# A minibinder against a Desulfocapsaceae zinc- or iron-chelating domain-containing protein

Target sequence, possibly a single domain of the protein: MMQSLLYGGSVESRLAASHVIFGQLAEQLQNDLTFMNKLKSLTHHARAVANHMAEMQLGPLCIRCSSQTSGGCCSLFMAGETDALQMLMNILAGIEVRQVRNDGRECCFLGETGCIFIFKPMFCLNYNCTHIHKAATSFQMQELERLTGVVLTKQYELEQVLLACIRRESGKTKQPPSLDFNNSSF

Starting minibinder, 65 residues: MREEIVEELKEALEKLRDEVGEEKVKEVLEDVDSIVRFYVENFNVSDYEVIAGYAWARVLKLVYR

The predicted pose of the binder on its target:
């Protein structure tokens, strides 16, 4: 049931779930020094990725690519790959997460200057299309891959903390901790 | 690494059968190996737990869509 709220439904339903969970957990998480340190570390590294992407001029490239009839990586399909945890992490970092496009083709999170997420979905961070490879030097690609690897690891770590908190809030606190993979601990 | 992750994800997916139904589980089970292979071959991270975690999140997205 909790997993269906996080991963299922529409983009709209997952976004709504992310805001509900934020309302339930924000005070607790904002007072948790360990969580806030992890969030700060992730934010620092996500900014490093964003700065490198800006130096590579990927924002304008991806906006032009996504507007093509053939489509780009910033498509409705990519919006569908965004789960409620991804949205929640961005909300906790102070991002106003909302659907900023509704053209039936482009990703609803693609703003006028690029993606609104500071913490991008894993698929978006790992998808290095032919256009990026053609535009970037070998050094730029190696650095992008290094920086995204750090972010992916830190995003995973933060997601595990959030899943543990969500599980406790759902009323499973009266049960012993489970080694069951369905608790999303793995 | 790949074979271990595939086996673990298949075991976890089987536990969802009562919630999502046998046909959905059967359908997604066919994708587990290719999902894991893609991540092992293309991820900028080599940590087993991280790869398995992202692969599991992908499985969940397929199961609940």

The binder met a largely helical site, chiefly through its third helix and the preceding loop. Binder Tyr39, Phe43, Val50 and Tyr54 covered a hydrophobic surface formed by target Met122, Leu152 and Tyr156. Binder Arg58 and Lys61 paired with target Glu81 and Asp83, while binder Leu60 and Tyr64 lay against the target's N-terminal helix.

All structures and binding outcomes here are predictions, unsupported by experimental measurement. At each step, a script made substitutions in the parent, meaning the best design so far.

## Step 1: F43G

Binder Phe43, in the loop, rested against target Met122, Asn126 and Leu152. Replacing it with glycine was predicted to weaken binding greatly, and the parent was kept. The variant could not be placed reliably on the target. Glycine probably both emptied a hydrophobic contact and loosened the loop.

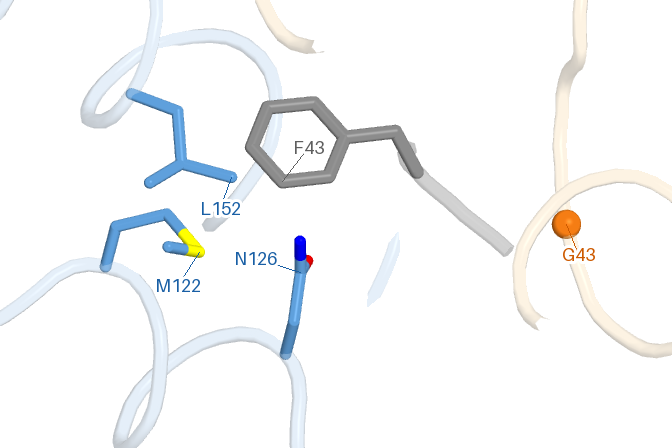
F43G is laid onto the parent's pose, with the old side chain gray, the new residue orange and target Met122, Asn126 and Leu152 blue. Throughout, dashed lines are the polar contacts of just the one model drawn; the text counts only contacts that most of the models share.

## Step 2: N44T and E49V

Binder Asn44, in the loop, touched target Glu145 and hydrogen-bonded to Thr148; binder Glu49, in helix 3, leaned on and hydrogen-bonded to target Tyr156. The pair of substitutions was expected to reduce affinity and was dropped.

Thr44 still met target Glu145 and made a backbone hydrogen bond with Asn126, while Val49 stayed against target Tyr156. Losing both original hydrogen bonds may have outweighed the gains, which included one between binder Tyr64 and target Gln3.

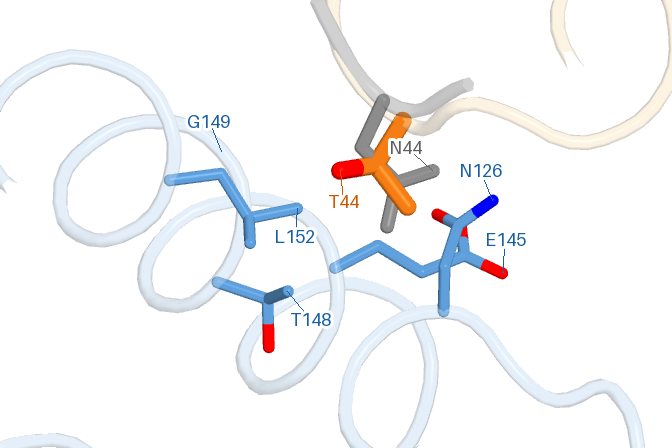
N44T is shown with target Asn126, Glu145, Thr148, Gly149 and Leu152.

## Step 3: K15R and L60A

Binder Lys15, in helix 1, had no steady partner, whereas Leu60, in helix 3, lay against target Gln3 and Tyr7. Together the substitutions were predicted to weaken binding, so the parent stood.

Arg15 only grazed target Asp180, and Ala60 reached target Tyr7 but not Gln3. Reduced coverage of the N-terminal helix was a plausible cause, despite new contacts elsewhere, although neither change was tested alone.

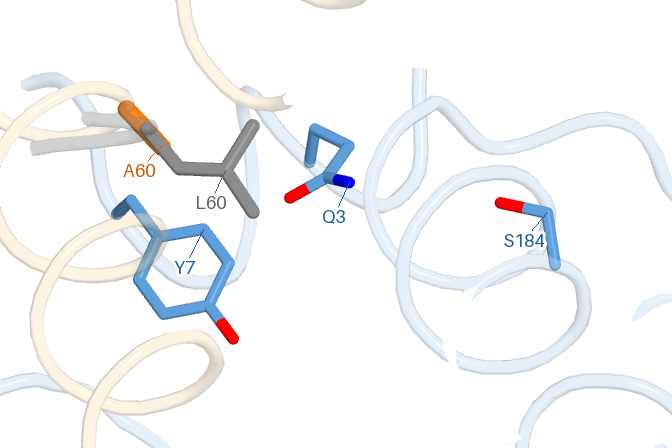
L60A is shown with target Gln3, Tyr7 and Ser184.

## Step 4: G53E and K61I

In binder helix 3, Gly53 scarcely reached target Tyr156. Binder Lys61 lay against target Tyr7, formed a salt bridge with Asp83 and hydrogen-bonded to the Glu81 backbone. Reduced affinity was expected for the double substitution, which was discarded.

Glu53 settled against target Tyr156, and Ile61 against target Tyr7 and Glu81. Isoleucine cannot reproduce lysine's polar bonds, which may explain the loss, but fitting glutamate into glycine's space could also have been costly.

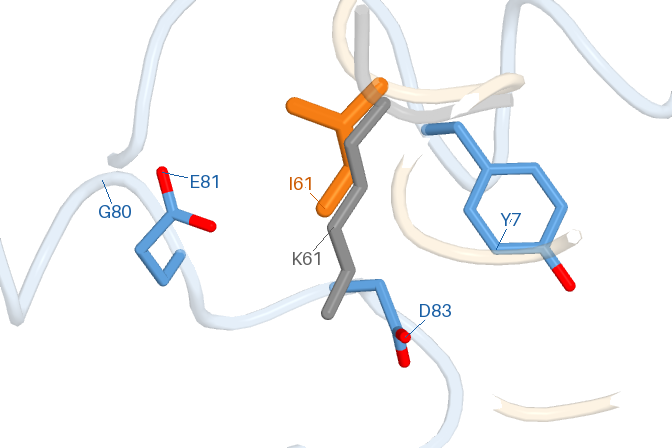
K61I is shown with target Tyr7, Gly80, Glu81 and Asp83.

## Step 5: A12G

Binder Ala12, in helix 1, made no lasting target contact. Glycine left predicted binding about the same and was not adopted. It too lacked a partner, suggesting a peripheral position. New interactions elsewhere, including a salt bridge from binder Arg65 to target Glu81, brought no evident benefit.

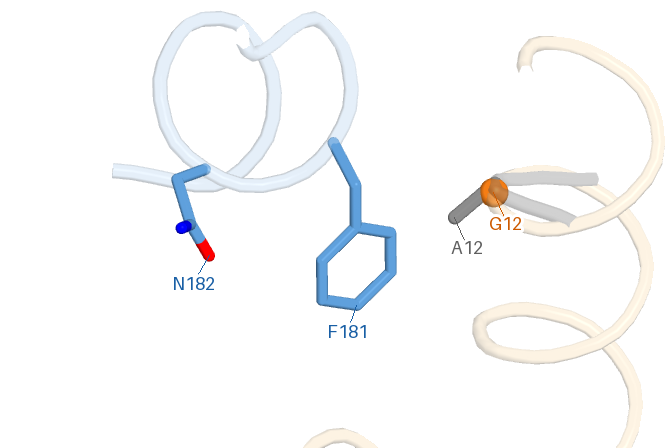
A12G is shown with target Phe181 and Asn182.

## Step 6: E8S

Binder Glu8, in helix 1, touched Phe186 at the target's C terminus. With serine, affinity was expected to hold steady, and the parent remained. Ser8 had no persistent contact, while binder Val45 gained one with target Leu152. The contact between position 8 and the target's tail appeared dispensable.

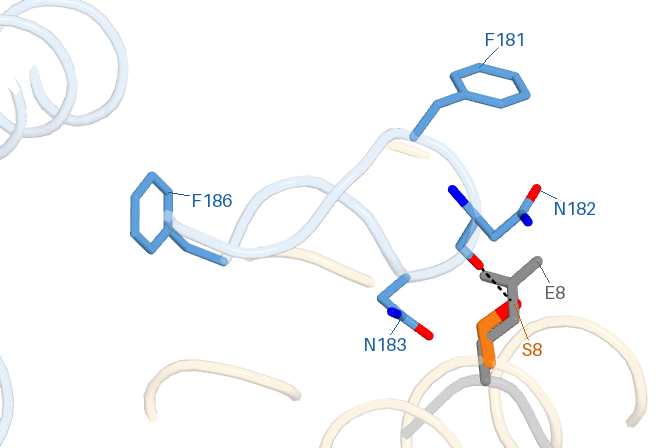
E8S is shown with target Phe181, Asn182, Asn183 and Phe186.

## Step 7: E8K and V50L

This step changed binder Glu8, beside target Phe186, and binder Val50, in helix 3 against target Tyr156. Weaker binding was predicted, and neither substitution was kept.

Lys8 still touched target Phe186, and Leu50 reached target Thr153 as well as Tyr156. However, binder Glu49 lost its packing against that tyrosine, and binder Tyr54 its hydrogen bond to the tyrosine's backbone. The larger leucine may have displaced its neighbours, though the charge reversal could have contributed.

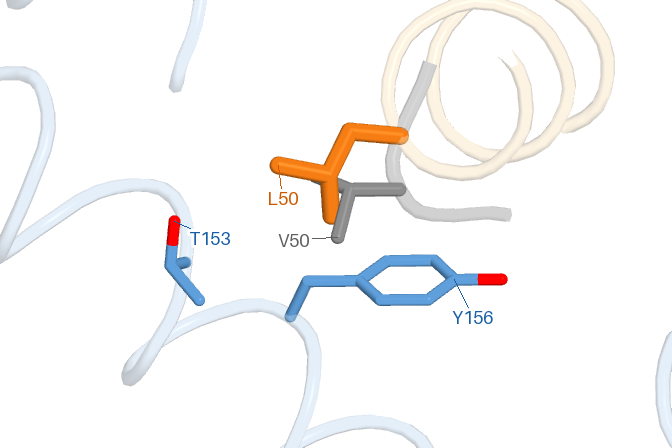
V50L is shown with target Thr153 and Tyr156.

## Step 8: E8I

Binder Glu8, next to target Phe186, became isoleucine. No appreciable change in affinity was expected, so glutamate stayed. Ile8 preserved the contact, and binder Glu49 and Ala52 picked up target Phe181. As serine had also been tolerated, side-chain character seemed to matter little here.

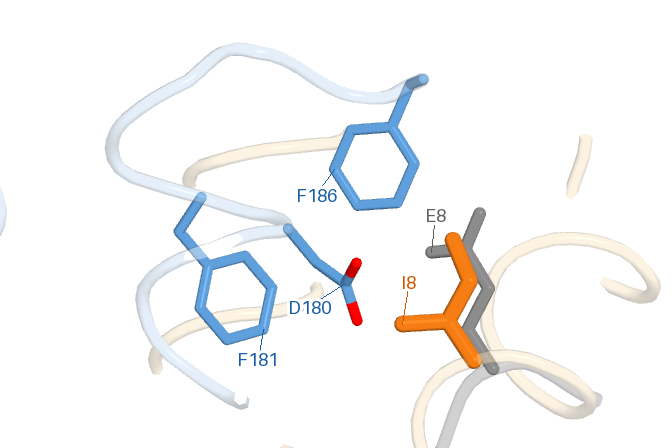
E8I is shown with target Asp180, Phe181 and Phe186.

## Step 9: E49D and G53A

Both binder positions faced target Tyr156 from helix 3: Glu49 packed and hydrogen-bonded there, while Gly53 merely brushed it. The substitutions were predicted to weaken binding severely and were rejected.

No dependable pose emerged, so contacts could not explain the result. Aspartate may have been too short for the hydrogen bond, or alanine's methyl group may have obstructed close approach. Crowding would also fit step 4, but position 53 never changed alone.

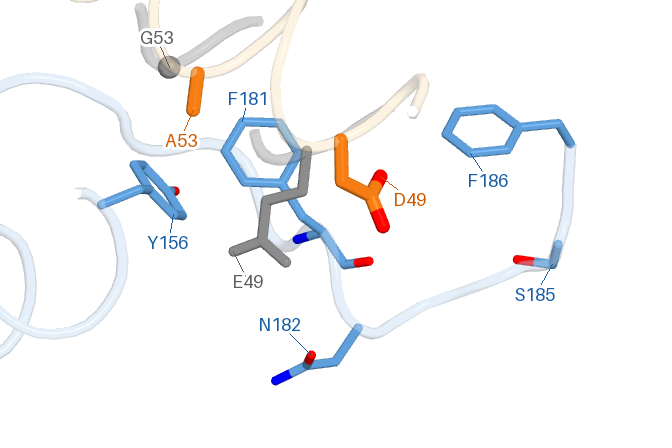
E49D and G53A are shown with target Tyr156, Phe181 and Phe186.

## Step 10: Y64S

Binder Tyr64, near the end of helix 3, covered target Gln3 and Ser4. Serine was expected to reduce affinity, and the parent was retained.

Ser64 hydrogen-bonded to the backbone of target Gln3 and touched Tyr7, but binder Lys61 lost its packing and salt bridge with target Asp83. That indirect loss, or serine's modest helix propensity, may have mattered as much as removing the ring.

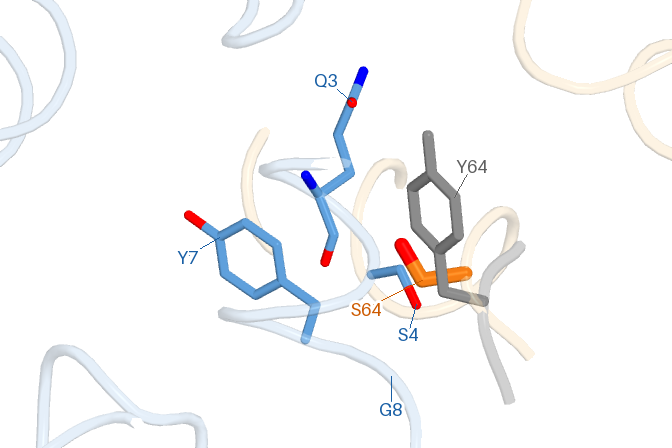
Y64S is shown with target Gln3, Ser4, Tyr7 and Gly8.

## Step 11: A57K

Binder Ala57, in helix 3, made only glancing contact with target Tyr7. Lysine was predicted to strengthen binding, and this variant became the parent.

Lys57 lay along target Tyr7 and formed salt bridges with Asp83 and Glu159. Its long chain apparently delivered a positive charge to carboxylates beyond alanine's reach. This seemed to outweigh losing binder Phe43's contact with target Asn126 and binder Tyr54's hydrogen bond to the target Tyr156 backbone.

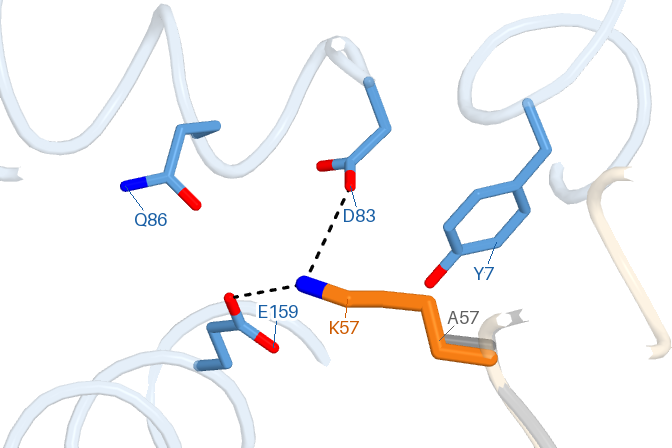
A57K is shown with target Tyr7, Asp83, Gln86 and Glu159.

## Step 12: Y39H

Binder Tyr39, in helix 2, rested on target Met122. Predicted binding was essentially unchanged with histidine, and the parent stood. His39 kept the contact, suggesting that a smaller ring sufficed, although binder Asn44 lost its hydrogen bond to target Thr148.

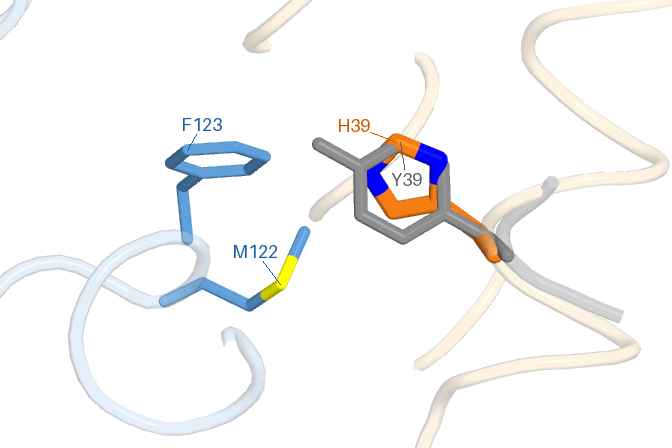
Y39H is shown with target Met122 and Phe123.

## Step 13: W56V and R58Y

In binder helix 3, Trp56 touched target Leu179 and Phe186, and binder Arg58 formed a salt bridge with target Glu81. Replacing both was expected to reduce affinity, and the variant was set aside.

Val56 retained only target Phe186, while Tyr58 met target Phe123 and gave up the salt bridge. Less hydrophobic coverage, poorer charge pairing or both could have been responsible.

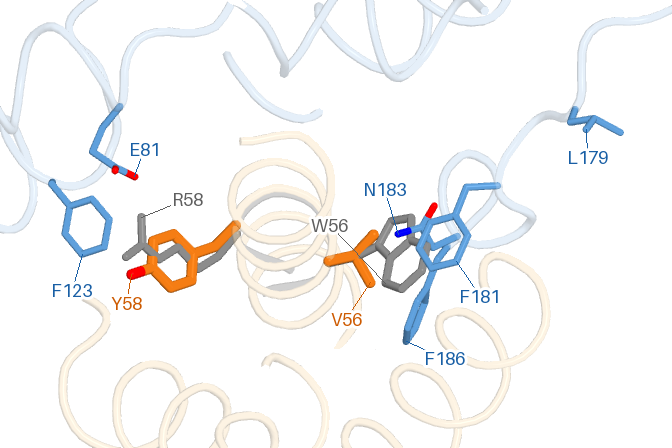
W56V and R58Y are shown with target Glu81, Phe123, Leu179 and Phe186.

## Step 14: N42V and Y64A

Binder Asn42, in helix 2, skimmed target Asn126, and binder Tyr64 lay over target Gln3 and Ser4. The substitutions left expected affinity about level and were not carried forward.

Val42 made a backbone hydrogen bond with target Asn126, which binder Asn44 now also touched, and Ala64 met target Tyr7. The ring at 64 was thus dispensable in this setting. Alanine may have suited the helix better than serine, or gains near the loop may have masked a loss.

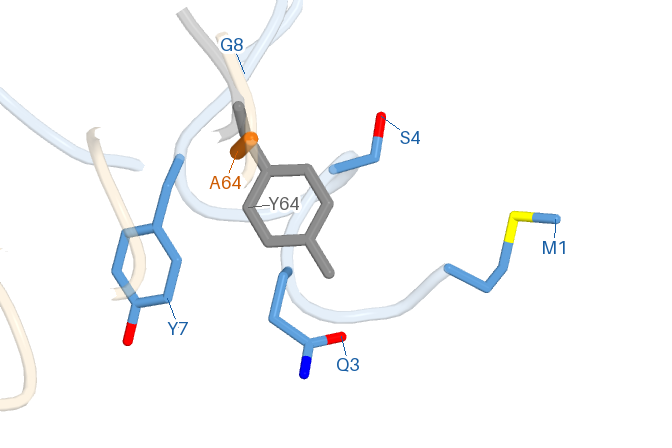
Y64A is shown with target Met1, Gln3, Ser4, Tyr7 and Gly8.

## Step 15: Y39H and F43M

Binder Tyr39 and Phe43 both contacted target Met122, with Phe43 also reaching target Leu152. Stronger binding was predicted for the double substitution, which became the parent.

His39 and Met43 kept those partners, binder Phe38 joined them on target Met122, and binder Asn44 lost its hydrogen bond to target Thr148. Because Y39H alone had been neutral, the gain probably came from methionine, by itself or together with histidine. Its flexible chain may have let the hydrophobic cluster fit more closely.

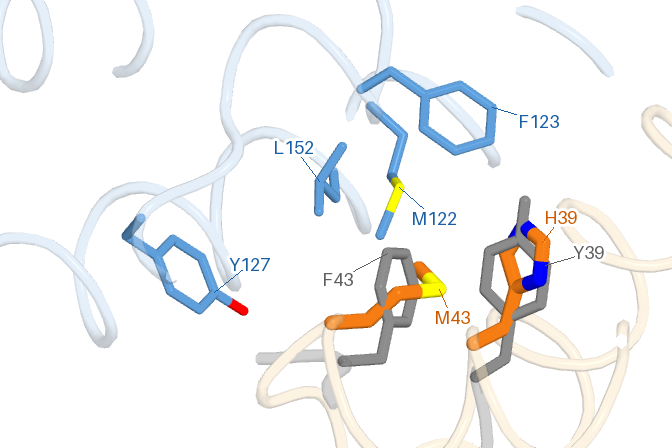
F43M and Y39H are shown with target Met122, Phe123, Tyr127 and Leu152.

## Step 16: A12G and K61R

Binder Ala12 still lacked a steady partner, while Lys61 engaged target Tyr7, Asp83 and the Glu81 backbone. Binding was predicted to remain similar after both substitutions, and the parent was kept.

Gly12 made no lasting contact. Arg61 exchanged lysine's interactions for a hydrogen bond to the target Gly80 backbone and approached the like-charged target Arg14. These contacts did not readily explain why the change was tolerated.

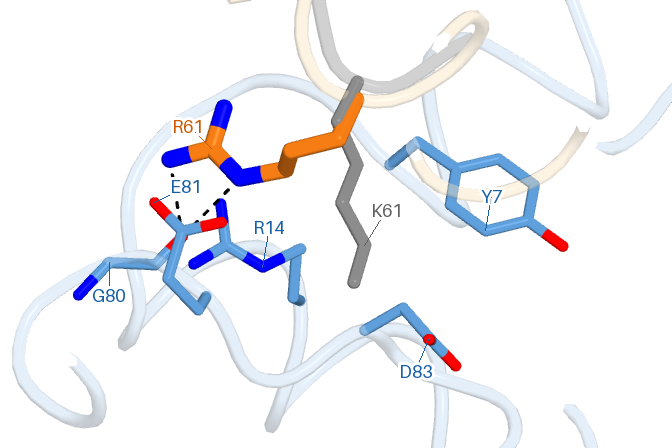
K61R is shown with target Tyr7, Arg14, Gly80, Glu81 and Asp83.

## The resulting design: Y39H, F43M and A57K

The best design carried these three substitutions, which together were expected to enhance affinity greatly over the start.

Final sequence: MREEIVEELKEALEKLRDEVGEEKVKEVLEDVDSIVRFHVENMNVSDYEVIAGYAWKRVLKLVYR

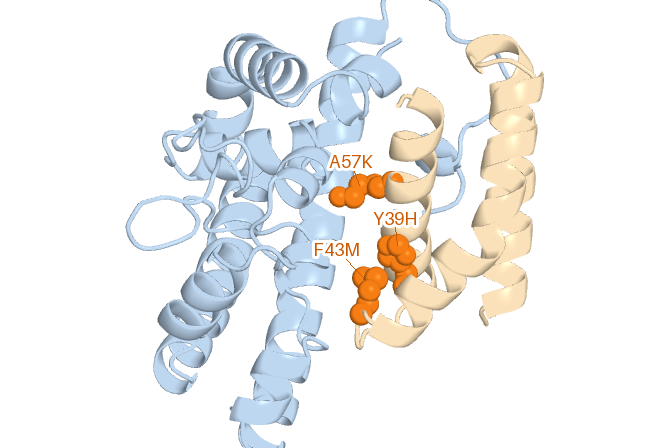
The final complex is shown with the target pale blue, the binder pale orange and the Y39H, F43M and A57K side chains as orange spheres.

## What the target wants from a binder

The predictions favored positive charge facing target Glu81, Asp83 and Glu159. Binder Lys57 gave the clearest evidence, accompanied by Arg58 and either lysine or arginine at 61. They also favored a substantial hydrophobic side chain at binder position 43 against target Met122 and Leu152, best seen as methionine alongside His39, with binder Phe38 and Tyr54 completing the cluster.

Paired substitutions gave more tentative support for keeping binder Glu49, Val50 and Gly53 near target Tyr156, and bulky nonpolar residues at binder positions 56 and 60. Binder positions 8 and 12 appeared permissive. The predictions argued most strongly against glycine at 43 and the E49D and G53A pair, and also against serine at 64 and combinations that removed the positive charge at 58 or 61.